Client: The target is the ParE toxin of the parDE type II toxin-antitoxin system from Bacillota.

Target sequence: MRIEISRQAEKDLAKIEMPIRKRIIKELLDLENSLAGKDIKKLKGEIDRWRLRVGDYHIIMTIDQDKVIILVLHIGHRREIYR

Starting minibinder: GKIKTRWFPSYDKDKDTITILKIIEDSESGKVYVQYFEGRRRPGTDEFDWKVENYSEVNPELVKRLEPLLFKQ

This is the structural model for those sequences.
Amino acid sequence: MRIEISRQAEKDLAKIEMPIRKRIIKELLDLENSLAGKDIKKLKGEIDRWRLRVGDYHIIMTIDQDKVIILVLHIGHRREIYR
Amino acid sequence: GKIKTRWFPSYDKDKDTITILKIIEDSESGKVYVQYFEGRRRPGTDEFDWKVENYSEVNPELVKRLEPLLFKQ
């Protein structure tokens, strides 16, 4: 599984406080090895949108199973992710 | 081979917690590993209770892409 990080997701990460940012980065690094044990749900009402939860943060991504690519689209606090 | 280690510590004042991401690079094999530490302060002291995750081998190219984000405080 290969992870691609969008420009928006990089900007989102840069706004997150360093302790949480480190945890999210660690989880993204682990994600290439396995999706097992991760809090991942498919979002209803949207084509190819998945949510990974890390603490109070949601990582919104697409998963192209044919190419084995995960694109991280944006990252936000669960109470603020309605942008 | 030579082992290179980088530590990225920070303090979460809201949770009174030290967090550390450790990146371990083995120059002989080219393998890169990460390990996550969380130290929560015992209330009213300068002592910390540490939780340490097992290290994981990770993709070196993804580390290169994300590591610049670890230098900002």

Consultant: Every structure and outcome here is a computational prediction, not a laboratory measurement.

Client: The first round changes the binder's leucine 66 to alanine. What happens?

Consultant: That is a predicted loss. Leu66, in the binder's helix, rests against target Ile25 and Leu29, and with alanine the binder can no longer be placed reliably. A methyl group is probably too small to cover that hydrophobic patch. The starting design remains the current lead.

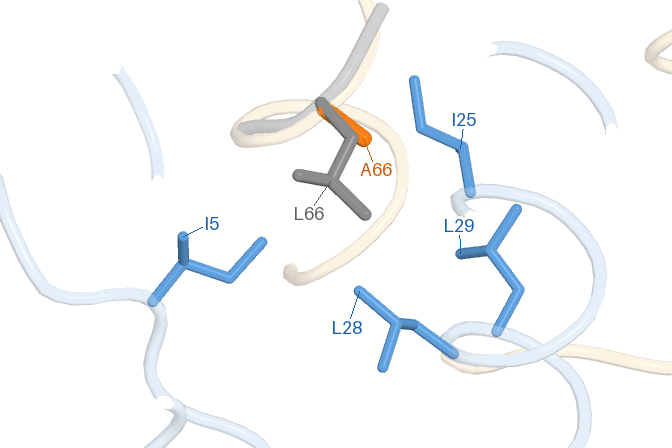
Leucine 66 to alanine, with the old side chain gray, the new one orange, and target Ile5, Ile25, Leu28 and Leu29 blue. Throughout, dashed lines are the polar contacts of just the one model drawn; a bond that most other predictions lack is treated as absent in the text.

Client: What about aspartate 12 to asparagine together with aspartate 14 to serine?

Consultant: The pair is computed to be neutral and is not kept. Position 12, on the first strand, touches target Pro19 either way. Serine in the following loop removes a negative charge near target Glu17, but forms no lasting contact. That repulsion apparently costs little.

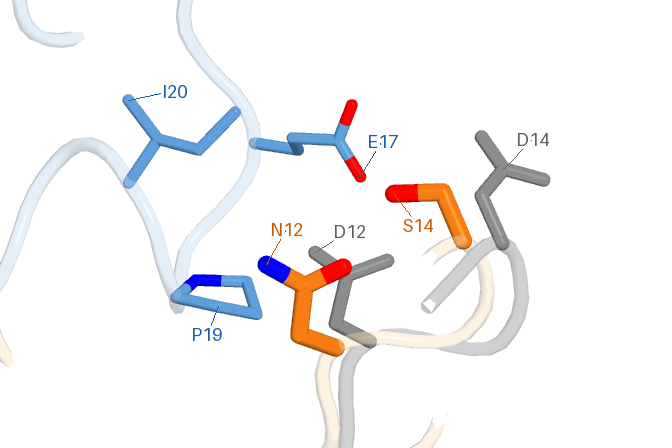
Aspartate 12 to asparagine and aspartate 14 to serine, near target Glu17, Pro19 and Ile20.

Client: And asparagine 59 to tyrosine?

Consultant: No real difference is predicted, so asparagine stays. This loop residue lies against target Glu32 and hydrogen bonds to it. Tyrosine keeps the contact without the bond, suggesting that the bond is dispensable.

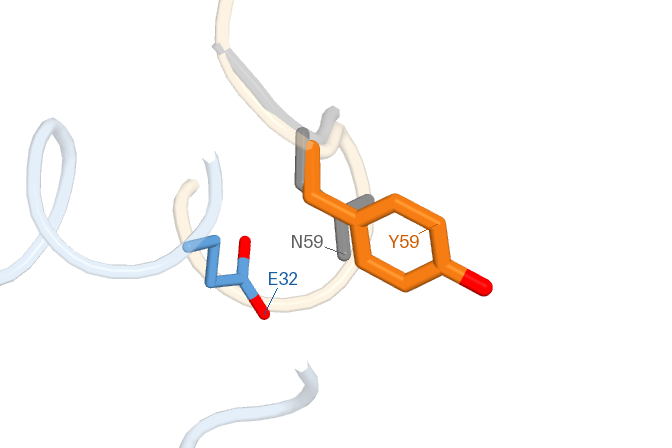
Asparagine 59 to tyrosine, beside target Glu32.

Client: How does leucine 62 to phenylalanine fare?

Consultant: It is expected to bind about as well as the current lead, which stands. From the helix, Leu62 meets target Ile3, Ile5, Leu29 and Glu32. The ring trades Glu32 for Leu28, and binder Leu66 now reaches target Ile5. There seems to be room for extra bulk, but no reward.

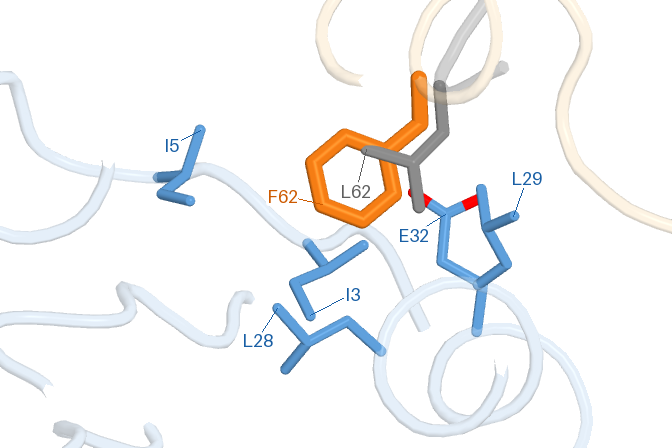
Leucine 62 to phenylalanine, among target Ile3, Ile5, Leu28, Leu29 and Glu32.

Client: And leucine 62 to methionine?

Consultant: This is also computed to be neutral, and leucine is retained. Methionine keeps target Ile3, Ile5 and Leu29 while losing Glu32. All three side chains cover those nonpolar residues, which may matter more than their exact shape.

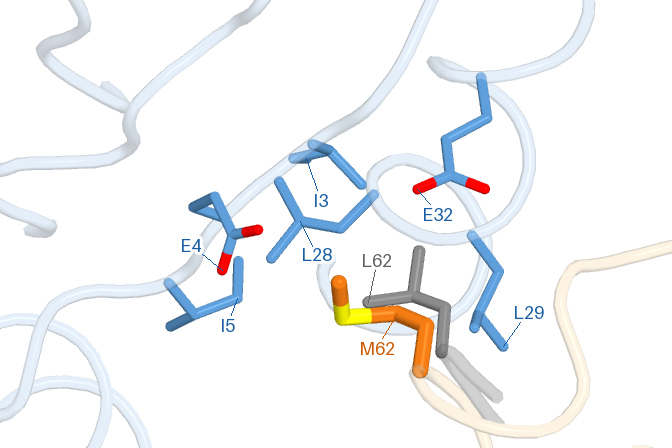
Leucine 62 to methionine, with target Ile3, Ile5, Leu29 and Glu32 among its neighbors.

Client: What does valine 34 to alanine do?

Consultant: Predicted binding holds steady, and the change is set aside. Alanine on this third strand still touches target Lys26, although binder Leu70 loses contact with target Lys22. Valine's branches seem to contribute little.

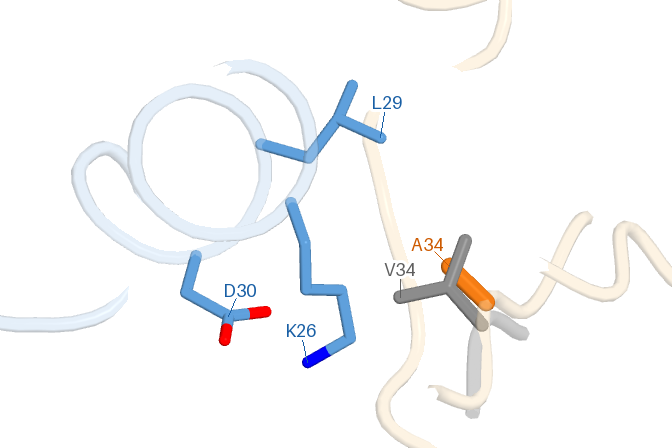
Valine 34 to alanine, facing target Lys26, Leu29 and Asp30.

Client: Suppose glutamate 53 goes to aspartate.

Consultant: Neither a gain nor a loss is predicted, so glutamate remains. From the fourth strand, Glu53 forms salt bridges with target Arg23 and Lys26. The shorter aspartate reaches only Lys26, which suggests that the Arg23 bridge is optional.

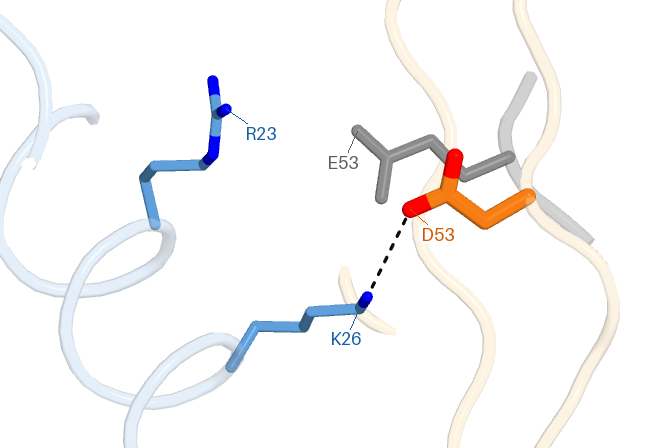
Glutamate 53 to aspartate, with target Arg23 and Lys26.

Client: What comes of serine 56 to aspartate?

Consultant: It is a computed tie, leaving the current lead in place. The loop serine only grazes target Asp30. Aspartate gains a salt bridge to target Lys26 but also sits against the negatively charged Asp30, so attraction and repulsion may cancel.

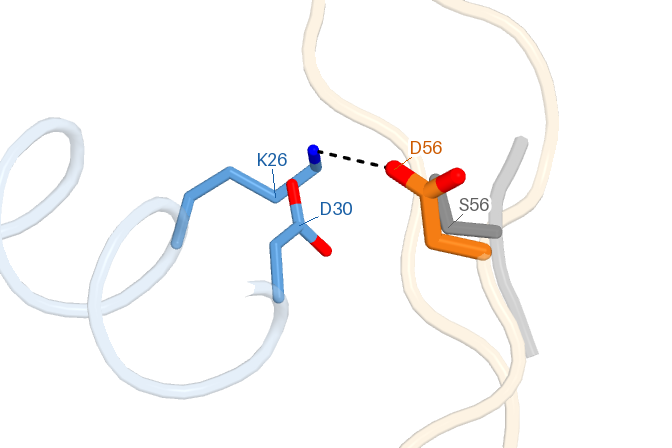
Serine 56 to aspartate, near target Lys26 and Asp30.

Client: How about valine 34 to phenylalanine?

Consultant: Expected binding is much the same, and valine stays. The ring extends beyond target Lys26 to Leu29 and Asp30, while binder Asn59 loses its hydrogen bond to target Glu32. With alanine also tolerated, size does not appear decisive here.

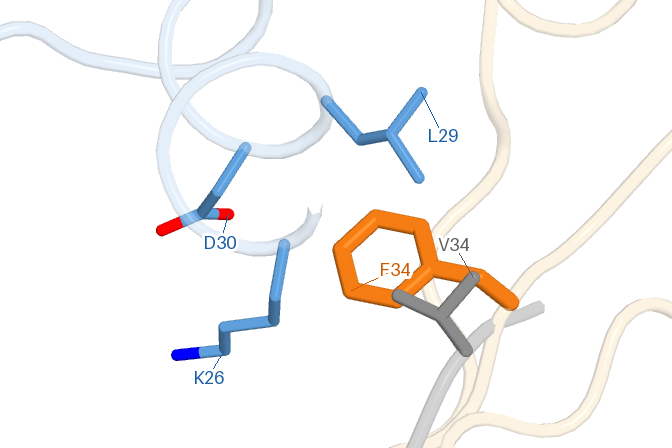
Valine 34 to phenylalanine, alongside target Lys26, Leu29 and Asp30.

Client: This round takes leucine 69 to aspartate. What is the result?

Consultant: A large predicted loss, so it is discarded. Leu69, in the helix, nestles against target Leu13 and Ala14, and its backbone hydrogen bonds to target Arg21. The variant has no dependable binding arrangement, probably because burying a carboxylate against a nonpolar surface strips away its water without compensation.

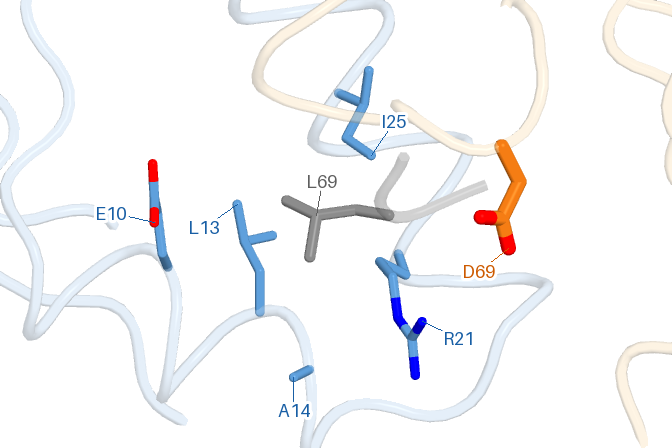
Leucine 69 to aspartate, overlaid on the earlier design's pose, with target Glu10, Leu13, Ala14, Arg21 and Ile25.

Client: And leucine 21 to tyrosine?

Consultant: That is expected to be a much weaker binder, and it is dropped. Leu21, on the second strand, lies against target Lys22 and Lys26, whose hydrocarbon stems can make good partners for leucine. With tyrosine, the binder's placement becomes uncertain. The larger, rigid ring may simply not fit.

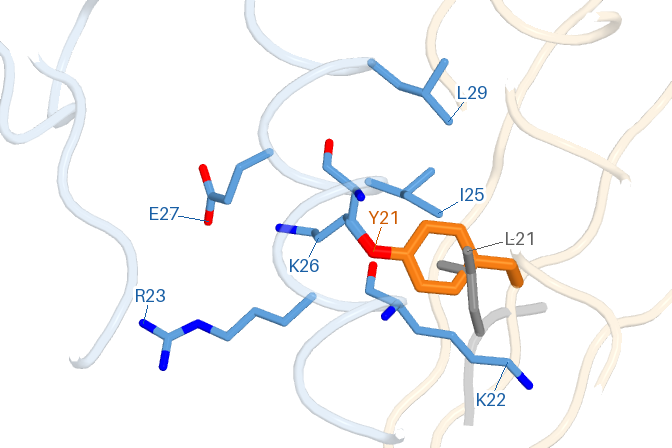
Leucine 21 to tyrosine, with nearby target residues including Lys22, Ile25 and Lys26.

Client: What about tyrosine 36 to isoleucine?

Consultant: The prediction is essentially unchanged, so tyrosine is kept. On the third strand, Tyr36 leans on target Arg23 and Lys26, whereas isoleucine retains only Lys26. New contacts may compensate, as binder Phe8 meets target Lys22 and binder Val34 meets target Leu29.

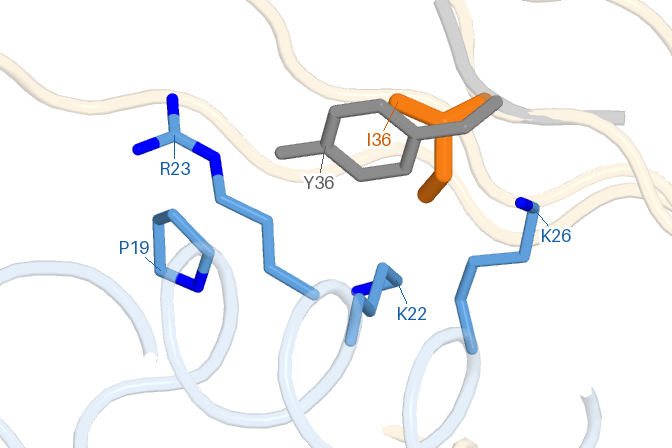
Tyrosine 36 to isoleucine, near target Pro19, Lys22, Arg23 and Lys26.

Client: And tyrosine 55 to isoleucine?

Consultant: That is a predicted gain, and the variant becomes the current lead. Neither residue at this fourth-strand position touches the target consistently in this round, so contacts do not explain it. Isoleucine's branched side chain favors strands and might steady the binder's sheet.

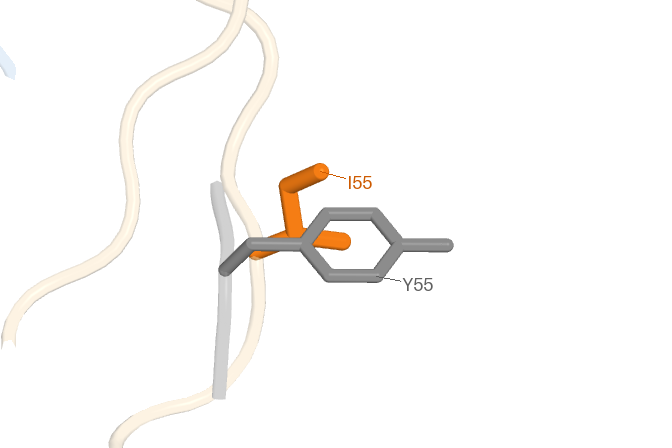
Tyrosine 55 to isoleucine, with no target residue close enough to be drawn.

Client: With Ile55 in place, what does leucine 70 to methionine do?

Consultant: It is computed to be unfavorable, so leucine stays. From the helix, Leu70 touches target Lys22 and Ile25, while methionine keeps only Ile25. Lys22 also loses its hydrogen bonds with binder Thr19 and its contact with binder Leu21. The binder's Pro9 backbone gains a bond to Lys22, and its Ser10 meets target Pro19, but these apparently do not offset the disruption.

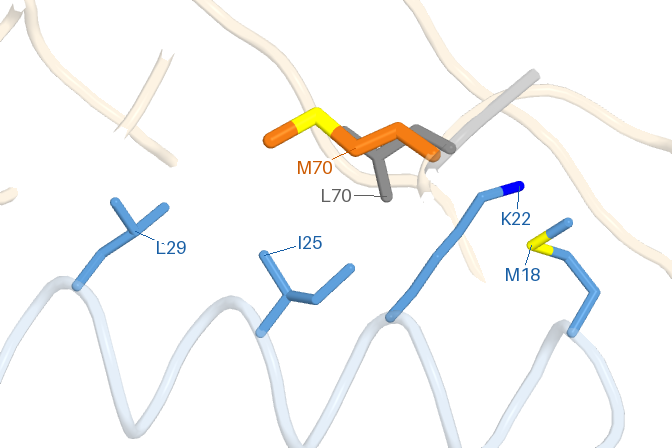
Leucine 70 to methionine, among target Met18, Lys22, Ile25 and Leu29.

Client: How does serine 10 to threonine turn out?

Consultant: It is predicted to be level with the current lead and is not adopted in this round. On the first strand, both residues touch target Met18 and hydrogen bond to target Lys22, consistent with their shared hydroxyl group. Threonine also reaches target Pro19, without evident benefit.

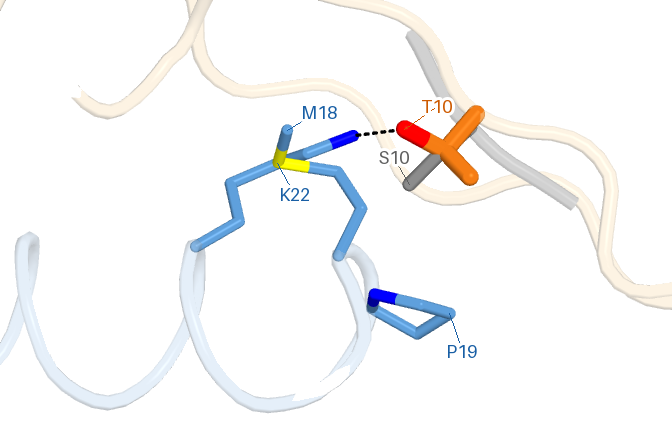
Serine 10 to threonine, beside target Met18, Pro19 and Lys22.

Client: What happens with isoleucine 20 to alanine?

Consultant: It is expected to be a much stronger binder, so Ala20 joins Ile55 in the current lead. Either residue on this second strand only brushes target Lys22, and binder Thr19 actually loses a hydrogen bond to that lysine. The contacts leave the gain unexplained. Perhaps a smaller side chain lets the binder's own fold settle differently.

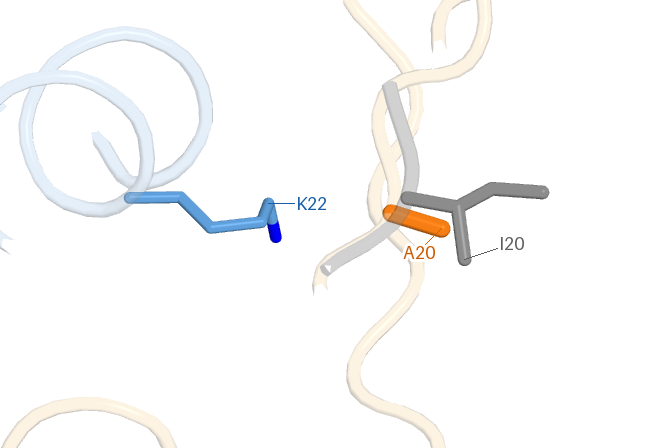
Isoleucine 20 to alanine, near target Lys22.

Client: And tryptophan 7 to phenylalanine together with serine 10 to threonine?

Consultant: The pair is computed to be favorable, and both are carried forward. Neither ring at position 7, on the first strand, holds a target contact. Thr10 keeps target Met18 and the bond to Lys22, and adds Pro19. Binder Thr19 now rests on target Pro19 and Lys22, and binder Leu21 reaches target Ile25. Meanwhile, binder Val34 leaves target Lys26, binder Glu53 loses its bridge to target Arg23, and binder Ser56 loses a hydrogen bond to target Asp30.

Threonine alone is neutral on an earlier lead, and phenylalanine never appears alone, so neither change can take sole credit.

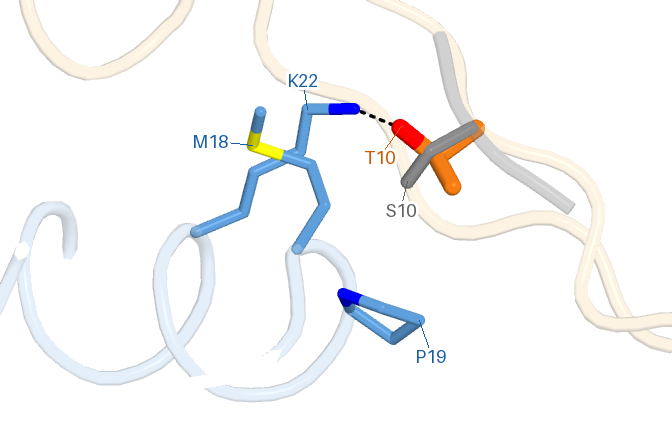
Serine 10 to threonine, with target Met18, Pro19 and Lys22.

Client: Which design is best overall?

Consultant: The one carrying Phe7, Thr10, Ala20 and Ile55. It is a large predicted gain over the start, with a confidently modelled interface.

Final sequence: GKIKTRFFPTYDKDKDTITALKIIEDSESGKVYVQYFEGRRRPGTDEFDWKVENISEVNPELVKRLEPLLFKQ

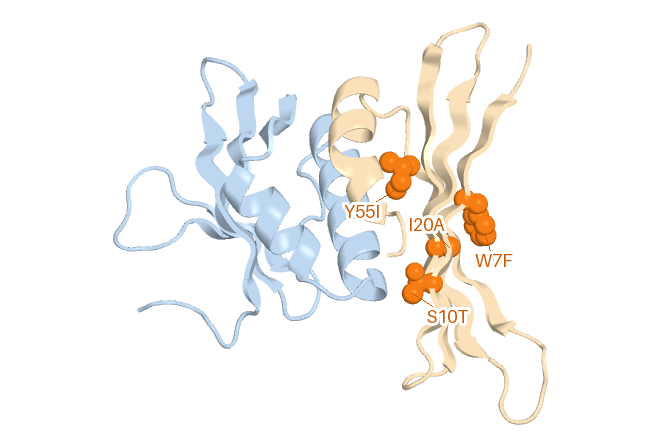
The whole final complex, with the target pale blue, the binder pale orange, and side chains that differ from the start as orange spheres.

Client: So what does this target want from a binder?

Consultant: The predictions favor a helix with a hydrophobic face: Leu66 against target Ile25 and Leu29, Leu69 against target Leu13 and Ala14, and Leu70 against target Ile25. Position 62 accepts leucine, methionine or phenylalanine. In the final model, binder Arg65 adds a salt bridge to target Glu10 and a hydrogen bond to the backbone of target Ile5, though no round probes it.

On the sheet, they favor leucine at 21, against target Lys22, Ile25 and Lys26. Lys22 takes hydrogen bonds from a small hydroxyl residue at binder position 10 and from the backbones of binder Phe8 and Pro9. Lys26 pairs with an acidic residue at binder position 53 and, in the final model, touches binder Tyr36 and Ile55. Alanine at 20 and isoleucine at 55 are favored despite little direct contact when introduced, as is Phe7 combined with Thr10.

The predictions argue against alanine at 66, a negative charge at 69, a bulky ring at 21 and methionine at 70. Extra bulk at 34 or 62, and the polar adjustments at 12, 14, 53, 56 and 59, bring no computed benefit.